# Redesigning a minibinder for a Spirosoma response regulator receiver protein

The target is a response regulator receiver protein from Spirosoma.

Target sequence: MNYDRYNLLVVDNNPYVAGILAKTLESDFNITVVDNGQDAARLLVRGDRFDCILTELELPQFNGLDITKLVRTNRLLRHTPIVVLSSATDSNTRIDCLEQGVDHFISKPFNPLEVKARLRAVLRRAAIPINDDRERFASSTKRSALHPLQQLKSRILSILL

Starting binder: SEEEEKKLEEQEEFLKWFEEKYEQLLKYKKENGEESSEELDELIEEMKEHYELIKEIFKKRRQ

Predicted structure:
Amino acid sequence: MNYDRYNLLVVDNNPYVAGILAKTLESDFNITVVDNGQDAARLLVRGDRFDCILTELELPQFNGLDITKLVRTNRLLRHTPIVVLSSATDSNTRIDCLEQGVDHFISKPFNPLEVKARLRAVLRRAAIPINDDRERFASSTKRSALHPLQQLKSRILSILL
Amino acid sequence: SEEEEKKLEEQEEFLKWFEEKYEQLLKYKKENGEESSEELDELIEEMKEHYELIKEIFKKRRQ
Repeated sequence: MNYDRYNLLVVDNNPYVAGILAKTLESDFNITVVDNGQDAARLLVRGDRFDCILTELELPQFNGLDITKLVRTNRLLRHTPIVVLSSATDSNTRIDCLEQGVDHFISKPFNPLEVKARLRAVLRRAAIPINDDRERFASSTKRSALHPLQQLKSRILSILL
Repeated sequence: SEEEEKKLEEQEEFLKWFEEKYEQLLKYKKENGEESSEELDELIEEMKEHYELIKEIFKKRRQ
């Protein structure tokens, strides 16, 4: 189990794009890939925690802006960095994304190493610590030592399964 | 319209799943009242807000 990497959610219905991103980013990220917005919504409502979300904008039924709105209305998740990766690159679309709470926009076609560098910069600027508390828990036989309230939240969120 | 009916079924299944989890959360609060906290109440309210938001999203996509 590797707790020294950021947790990244990738939402993209193009399996070629998802495959390239997973391969390129696996050295720095624990990656979860879903191919539609509804499955992304299930993970987020279930209480799965991610340090960053990388999502396509144009998804059927539950698109990247719907994911953004869901995240921003969640008091536990609302500060999660959201990066859009999409070929929908006109100025009005980008402005709308940023106004609705998207943190960054990366145009397709993309360089996978540039995406990696931008994600690392986003996480560095947001001051998100890489697995510091989780690393301490991973080296211990007890995983419940931190906060009684965090344990209660984790227990409550597991009920949502 | 057959694909639209399948979309509606998938949306209804997701909302039903959400309703069941929300009811389980309310039951947890009722059974654990002394262990209740401000954070549990906030989680319950957030779940309700998420449910209403998802319903709105699905309604827009059906049109």

All structures and binding effects here are computed estimates that only experiments could confirm.

## Round 1: W17F

Trp17, in the binder's first helix, rests against target Val45. Would W17F tighten or loosen the grip on the target?

Prediction: Tighten it greatly.

Phe17 touches target Arg42 as well as Val45, and binder Phe14 gains target Phe62, though contacts with target Ile156 and Phe62 lapse elsewhere. The smaller ring may seat the helix better. This design becomes the parent, the base for further replacements.

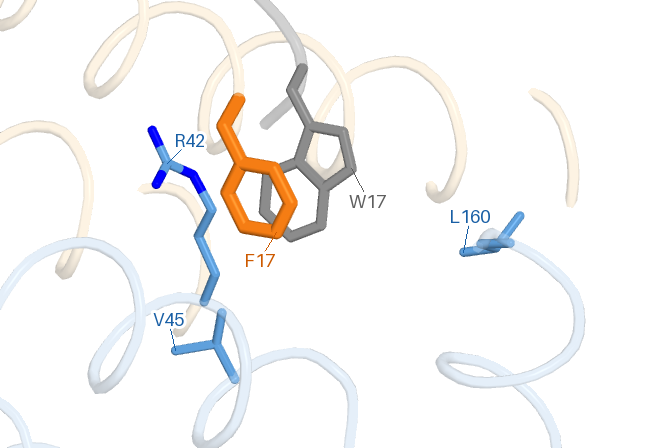
W17F near target Arg42, Val45 and Leu160, with the old side chain gray, the new one orange and target residues blue. The close-ups each come from a single predicted structure, whose polar contacts are dashed; the text goes by what most predictions agree on, which may be fewer bonds.

## Round 2: E39G, L53I

In the binder's second helix, Glu39 touches target Leu149 and Leu152, while Leu53 meets target Lys69 and Leu70. Would you expect E39G with L53I to destabilise the complex?

Prediction: Yes, it is likely destabilised severely.

No reliable binding arrangement emerges. Glycine and beta-branched isoleucine could both weaken the helix, but their effects cannot be separated. The parent stays.

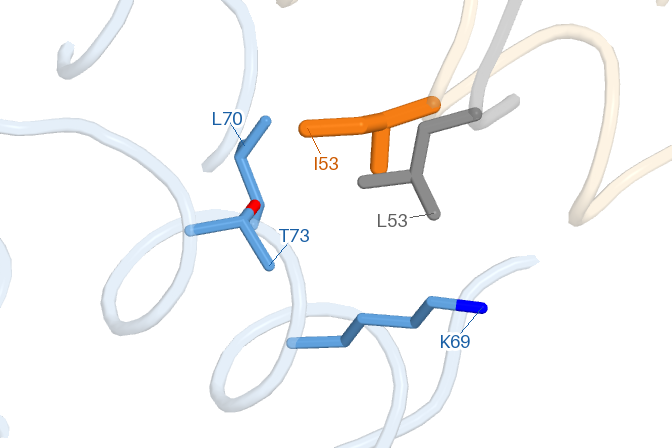
L53I near target Lys69, Leu70 and Thr73.

## Round 3: L25A, L43E, E46D, I54V

Binder Leu25 touches target Leu160; Leu43 touches target Lys153, Ile156 and Leu157; and Ile54 touches target Phe62. Binder Glu46 meets target Asn74, hydrogen-bonds to Arg75's backbone and forms salt bridges with Arg75 and Lys153. If all four replacements were made, would binding suffer?

Prediction: No, binding would improve.

Glu43 hydrogen-bonds to target Asn74, Asp46 keeps both bonds to Arg75, Val54 retains Phe62, and Ala25 only grazes Leu160. Binder His50 trades its hydrogen bond with target Asn74 for one with Leu70's backbone. This polar patch may fit better, though no single replacement earns the credit. All four join the parent.

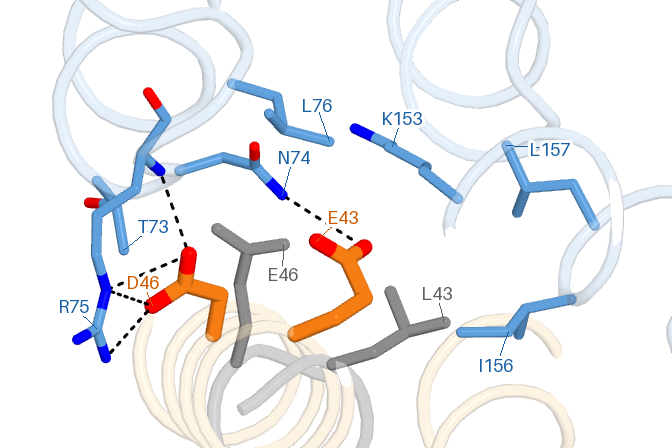
E46D and L43E near target Asn74, Arg75, Lys153 and Ile156.

## Round 4: R61K

Arg61, near the binder's end, hydrogen-bonds to target Gln61's backbone and forms a salt bridge with target Asp66. Does R61K improve recognition of the target?

Prediction: No; recognition is essentially unaffected.

Lysine loses the hydrogen bond but still touches Gln61 and pairs with Asp66, so positive charge may suffice. The parent keeps arginine.

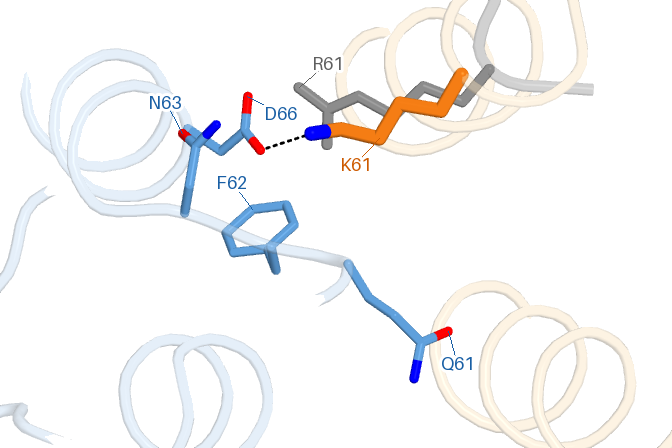
R61K near target Gln61 and Asp66.

## Round 5: E42L, R61K

Binder Glu42 lies against target Arg75 in a salt bridge, and binder Arg61 bonds with target Gln61 and Asp66. If you tried E42L with R61K, what would you anticipate for binding?

Prediction: Essentially no change.

Leu42 still leans on Arg75, and Lys61 behaves as before. The salt bridge from position 42 seems dispensable. Neither replacement is kept.

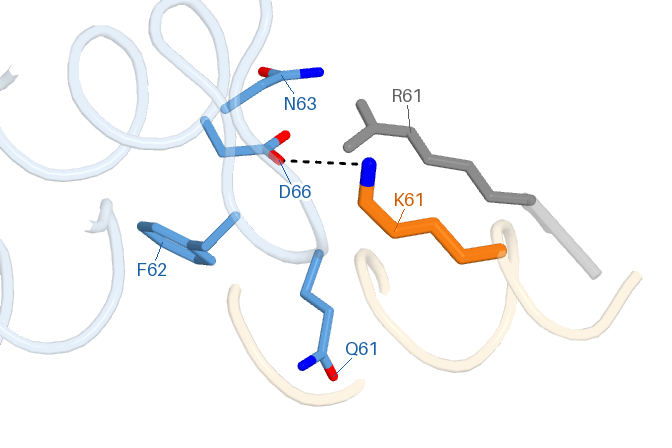
R61K near target Gln61, Asn63 and Asp66.

## Round 6: F14L

Phe14, in the binder's first helix, nestles among target Gln38, Ala41, Arg42 and Phe62. Would F14L tighten or loosen the grip?

Prediction: Neither, likely.

Leucine reaches the same residues, and binder Phe18 gains target Ala41. Hydrophobic bulk seems to matter more here than an aromatic ring. Phe14 stays.

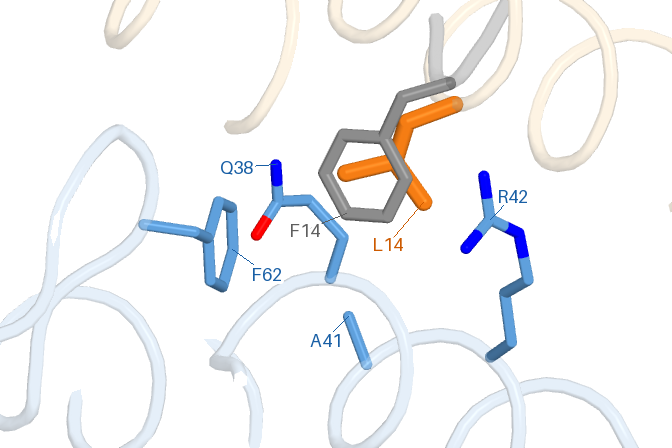
F14L among target Gln38, Ala41, Arg42 and Phe62.

## Round 7: K7M, F17N, E43R, M47A

Binder Lys7 touches target Gln61, Phe17 covers target Arg42 and Val45, Glu43 hydrogen-bonds to target Asn74, and Met47 grazes target Leu157 and Leu160. Would you expect these replacements to destabilise the complex?

Prediction: Yes, and probably by a large margin.

The binder finds no convincing placement. Losing the ring at 17 or putting arginine near a basic target surface could be responsible, but neither is isolated. All four are dropped.

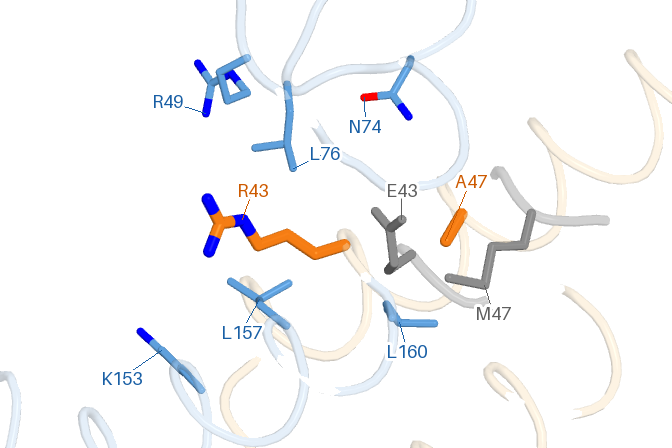
E43R and M47A near target Asn74, Lys153, Leu157 and Leu160.

## Round 8: K21Y, L40F, E42R, D46E

Binder Lys21 hydrogen-bonds to target Leu160's backbone, Leu40 touches target Ile156, and Glu42 and Asp46 both form salt bridges with target Arg75. With these four replacements, would binding suffer?

Prediction: Yes, binding would suffer badly.

Tyr21 gains broad contact with target Val45, Ile156, Leu157 and Leu160, and Phe40 moves to Leu152. However, both salt bridges vanish and Arg42 puts positive charge beside Arg75, which may outweigh the added packing. The parent is unchanged.

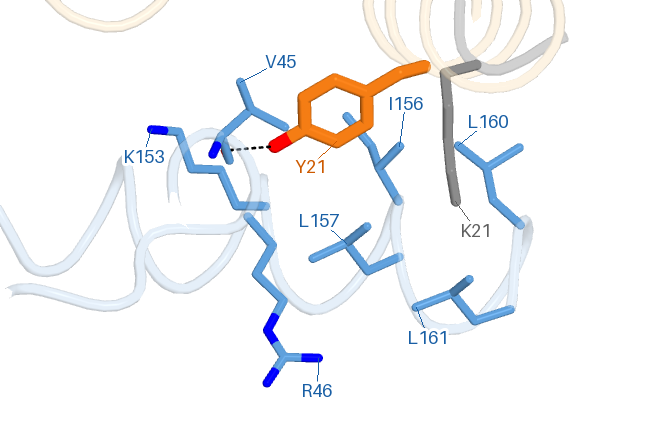
K21Y near target Val45, Ile156, Leu157 and Leu160.

## Round 9: D46I

Binder Asp46 sits against the target's Asn74–Arg75 loop, bonding to both the backbone and side chain of Arg75. Does D46I improve recognition?

Prediction: No, recognition worsens sharply.

Isoleucine touches target Asn74, Arg75 and Leu76 but makes neither bond. Since this replacement comes alone, it is good evidence that nonpolar packing cannot stand in for the carboxylate. Asp46 stays.

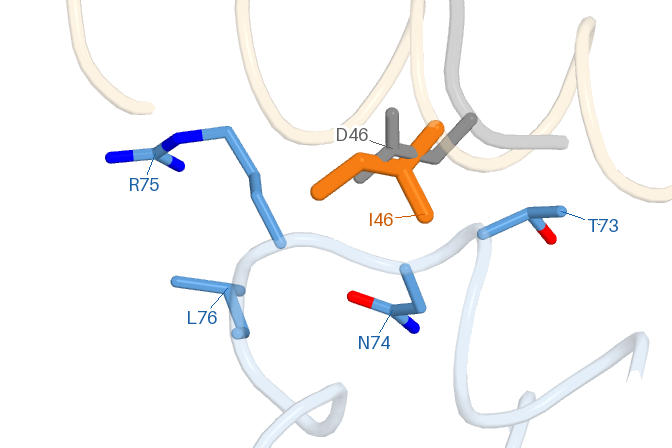
D46I near target Asn74, Arg75 and Leu76.

## Round 10: K7E, F14L, E43L, R61K

Binder Lys7 touches target Gln61, Phe14 sits by target Ala41 and Phe62, Glu43 bonds to target Asn74, and Arg61 to target Gln61 and Asp66. What would you anticipate from replacing all four?

Prediction: A steep decline in binding.

Glu7, Leu14 and Lys61 keep their partners, while Leu43 leaves Asn74 for target Ile156. F14L and R61K were each neutral alone, so suspicion falls on K7E, E43L or the combination. None is kept.

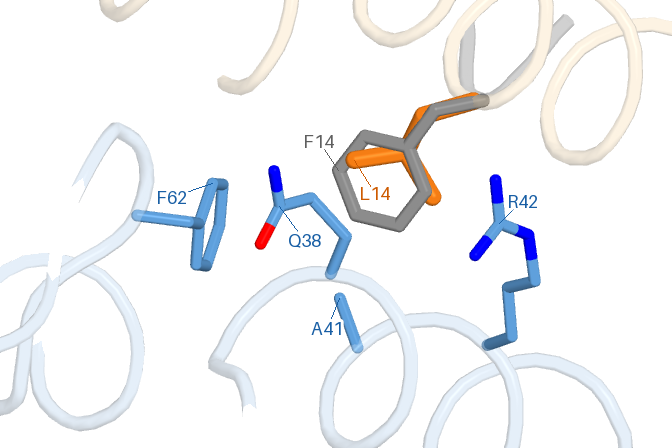
F14L near target Gln38, Ala41, Arg42 and Phe62.

## Round 11: M47W, V54S

In the binder's second helix, Met47 brushes target Leu157 and Leu160, and Val54 rests on target Phe62. Would M47W with V54S tighten or loosen the grip?

Prediction: Loosen it considerably.

The binder docks differently, with Trp47 against target Asn111 and Ser54 against target Tyr16. Extra bulk at 47 or lost hydrophobic contact at 54 may disfavor the original site. The parent stands.

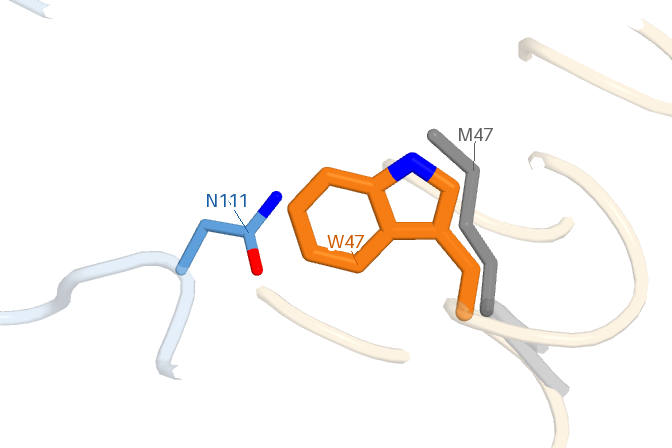
M47W near target Asn111, with the old binder overlaid on the new pose.

## Round 12: E10P, E43K, D46E, F58H

Binder Glu10 hydrogen-bonds to target Gln61, Glu43 bonds to target Asn74, Asp46 pairs with target Arg75, and Phe58 touches target Phe62. Would you expect these replacements to destabilise the complex?

Prediction: Yes, it is likely destabilised.

The binder shifts. Pro10 and Lys43 lack the old hydrogen bonds, Glu46 bonds to Asn74 and Arg75's backbone without the salt bridge, and His58 makes no lasting contact. Proline may also distort the first helix. All are discarded.

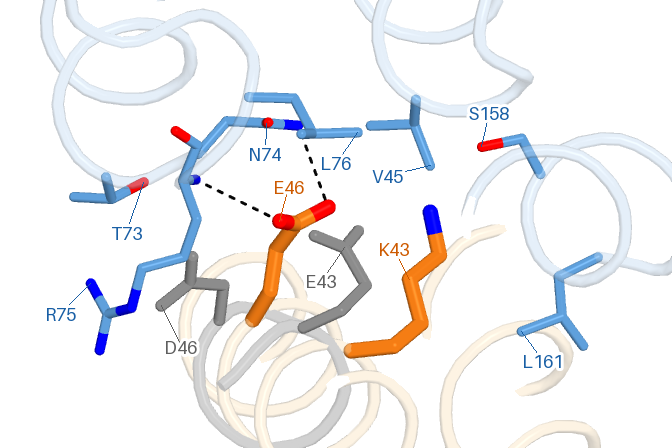
D46E and E43K near target Asn74, Arg75 and Leu76.

## Round 13: K7R, F18Y

In the binder's first helix, Lys7 touches target Gln61, and Phe18 lies against target Val45 and Leu70. If K7R and F18Y were made, would binding suffer?

Prediction: Yes, it would suffer greatly.

No dependable complex is modelled. Tyrosine's hydroxyl may be unwelcome between nonpolar residues, though K7R could contribute. Both are dropped.

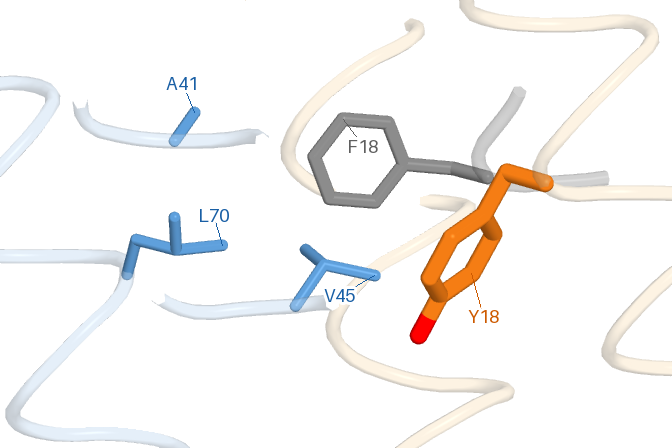
F18Y near target Ala41, Val45 and Leu70.

## Round 14: E10D

Glu10, early in the binder's first helix, hydrogen-bonds to target Gln61. Does E10D improve recognition?

Prediction: No; recognition stays about the same.

The shorter aspartate hardly reaches Gln61, suggesting that this hydrogen bond contributes little. The parent keeps Glu10.

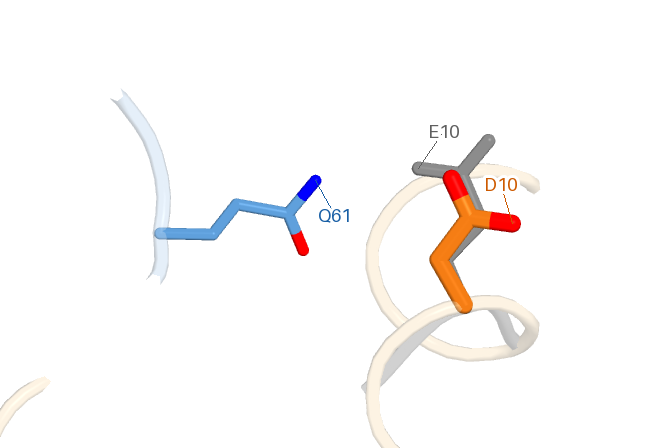
E10D beside target Gln61.

## Round 15: E42N, F58Y

Binder Glu42 forms a salt bridge with target Arg75, and binder Phe58 leans on target Phe62. What would you anticipate from E42N with F58Y?

Prediction: An improvement in binding.

Asn42 hydrogen-bonds to Arg75. Tyr58 hydrogen-bonds to target Gln38 and Gln61's backbone, and binder Lys7 and Gln11 add contacts with Gln61. A hydroxyl plausibly pays off where it has polar partners, although either replacement could drive the gain. Both join the parent.

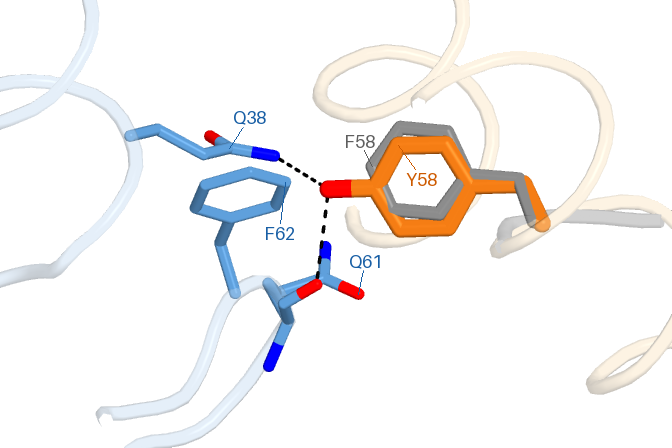
F58Y near target Gln38, Gln61 and Phe62.

## Round 16: E39W

Glu39, early in the binder's second helix, touches target Leu149 and Leu152. Would E39W tighten or loosen the grip?

Prediction: Probably neither.

Tryptophan meets target Lys153 and Ile156 instead, while binder Glu43 loses its packing against Lys153. Contacts seem to be exchanged without net benefit. Glu39 stays.

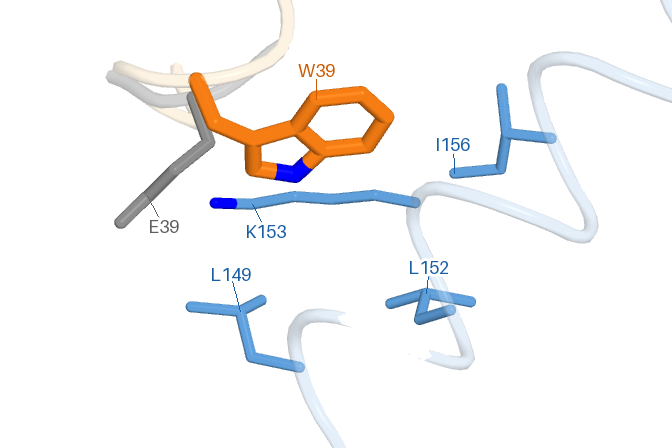
E39W near target Leu149, Leu152, Lys153 and Ile156.

## Round 17: R61Y

Binder Arg61 bonds to target Gln61's backbone and pairs with target Asp66. Would you expect R61Y to destabilise the complex?

Prediction: Yes, stability likely falls.

Tyrosine hydrogen-bonds to target Asn63 and Asp66 but cannot form the salt bridge, and the new Gln61 contacts of binder Lys7 and Gln11 fade. Since lysine was tolerated, positive charge is probably what counts. Arg61 stays.

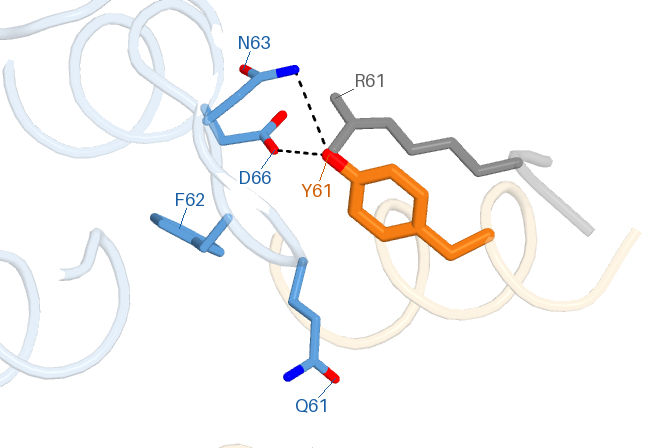
R61Y near target Gln61, Asn63 and Asp66.

## What this target wants

The best design carries W17F, L25A, E42N, L43E, E46D, I54V and F58Y, and is predicted to bind far better than the starting binder.

Final sequence: SEEEEKKLEEQEEFLKFFEEKYEQALKYKKENGEESSEELDNEIEDMKEHYELVKEIYKKRRQ

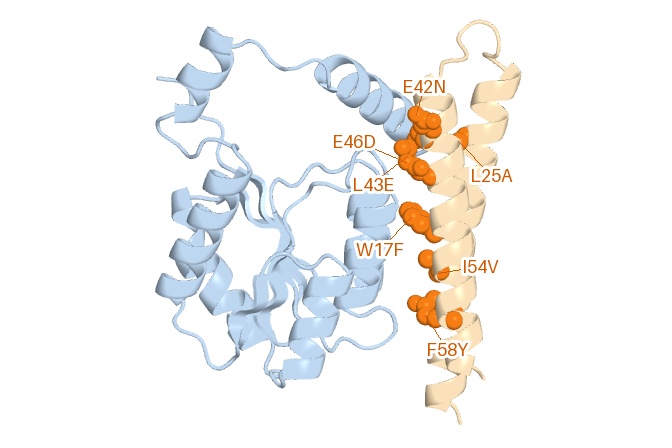
The final complex, with the target pale blue, the binder pale orange and side chains that differ from the start as orange spheres.

The predictions favor a hydrophobic face against target Ala41, Val45, Phe62 and Leu70. On the binder, this means phenylalanine or leucine at 14, phenylalanine rather than tryptophan at 17, and probably nonpolar residues at 18, 53 and 54.

Around that face, they favor matched polar groups: a carboxylate at binder position 46 for target Arg75, and a positive charge at 61 for target Asp66. Binder Asn42, Glu43, His50 and Tyr58 add modelled hydrogen bonds, though their individual worth is untested. Positions 10 and 39 each tolerate the one replacement tried alone.

The predictions argue against isoleucine at 46 and tyrosine at 61. Less certainly, because these came in combinations, they warn against positive charge at 42 or 43, a hydroxyl at 18 or 54, tryptophan at 47, and glycine or proline within the helices.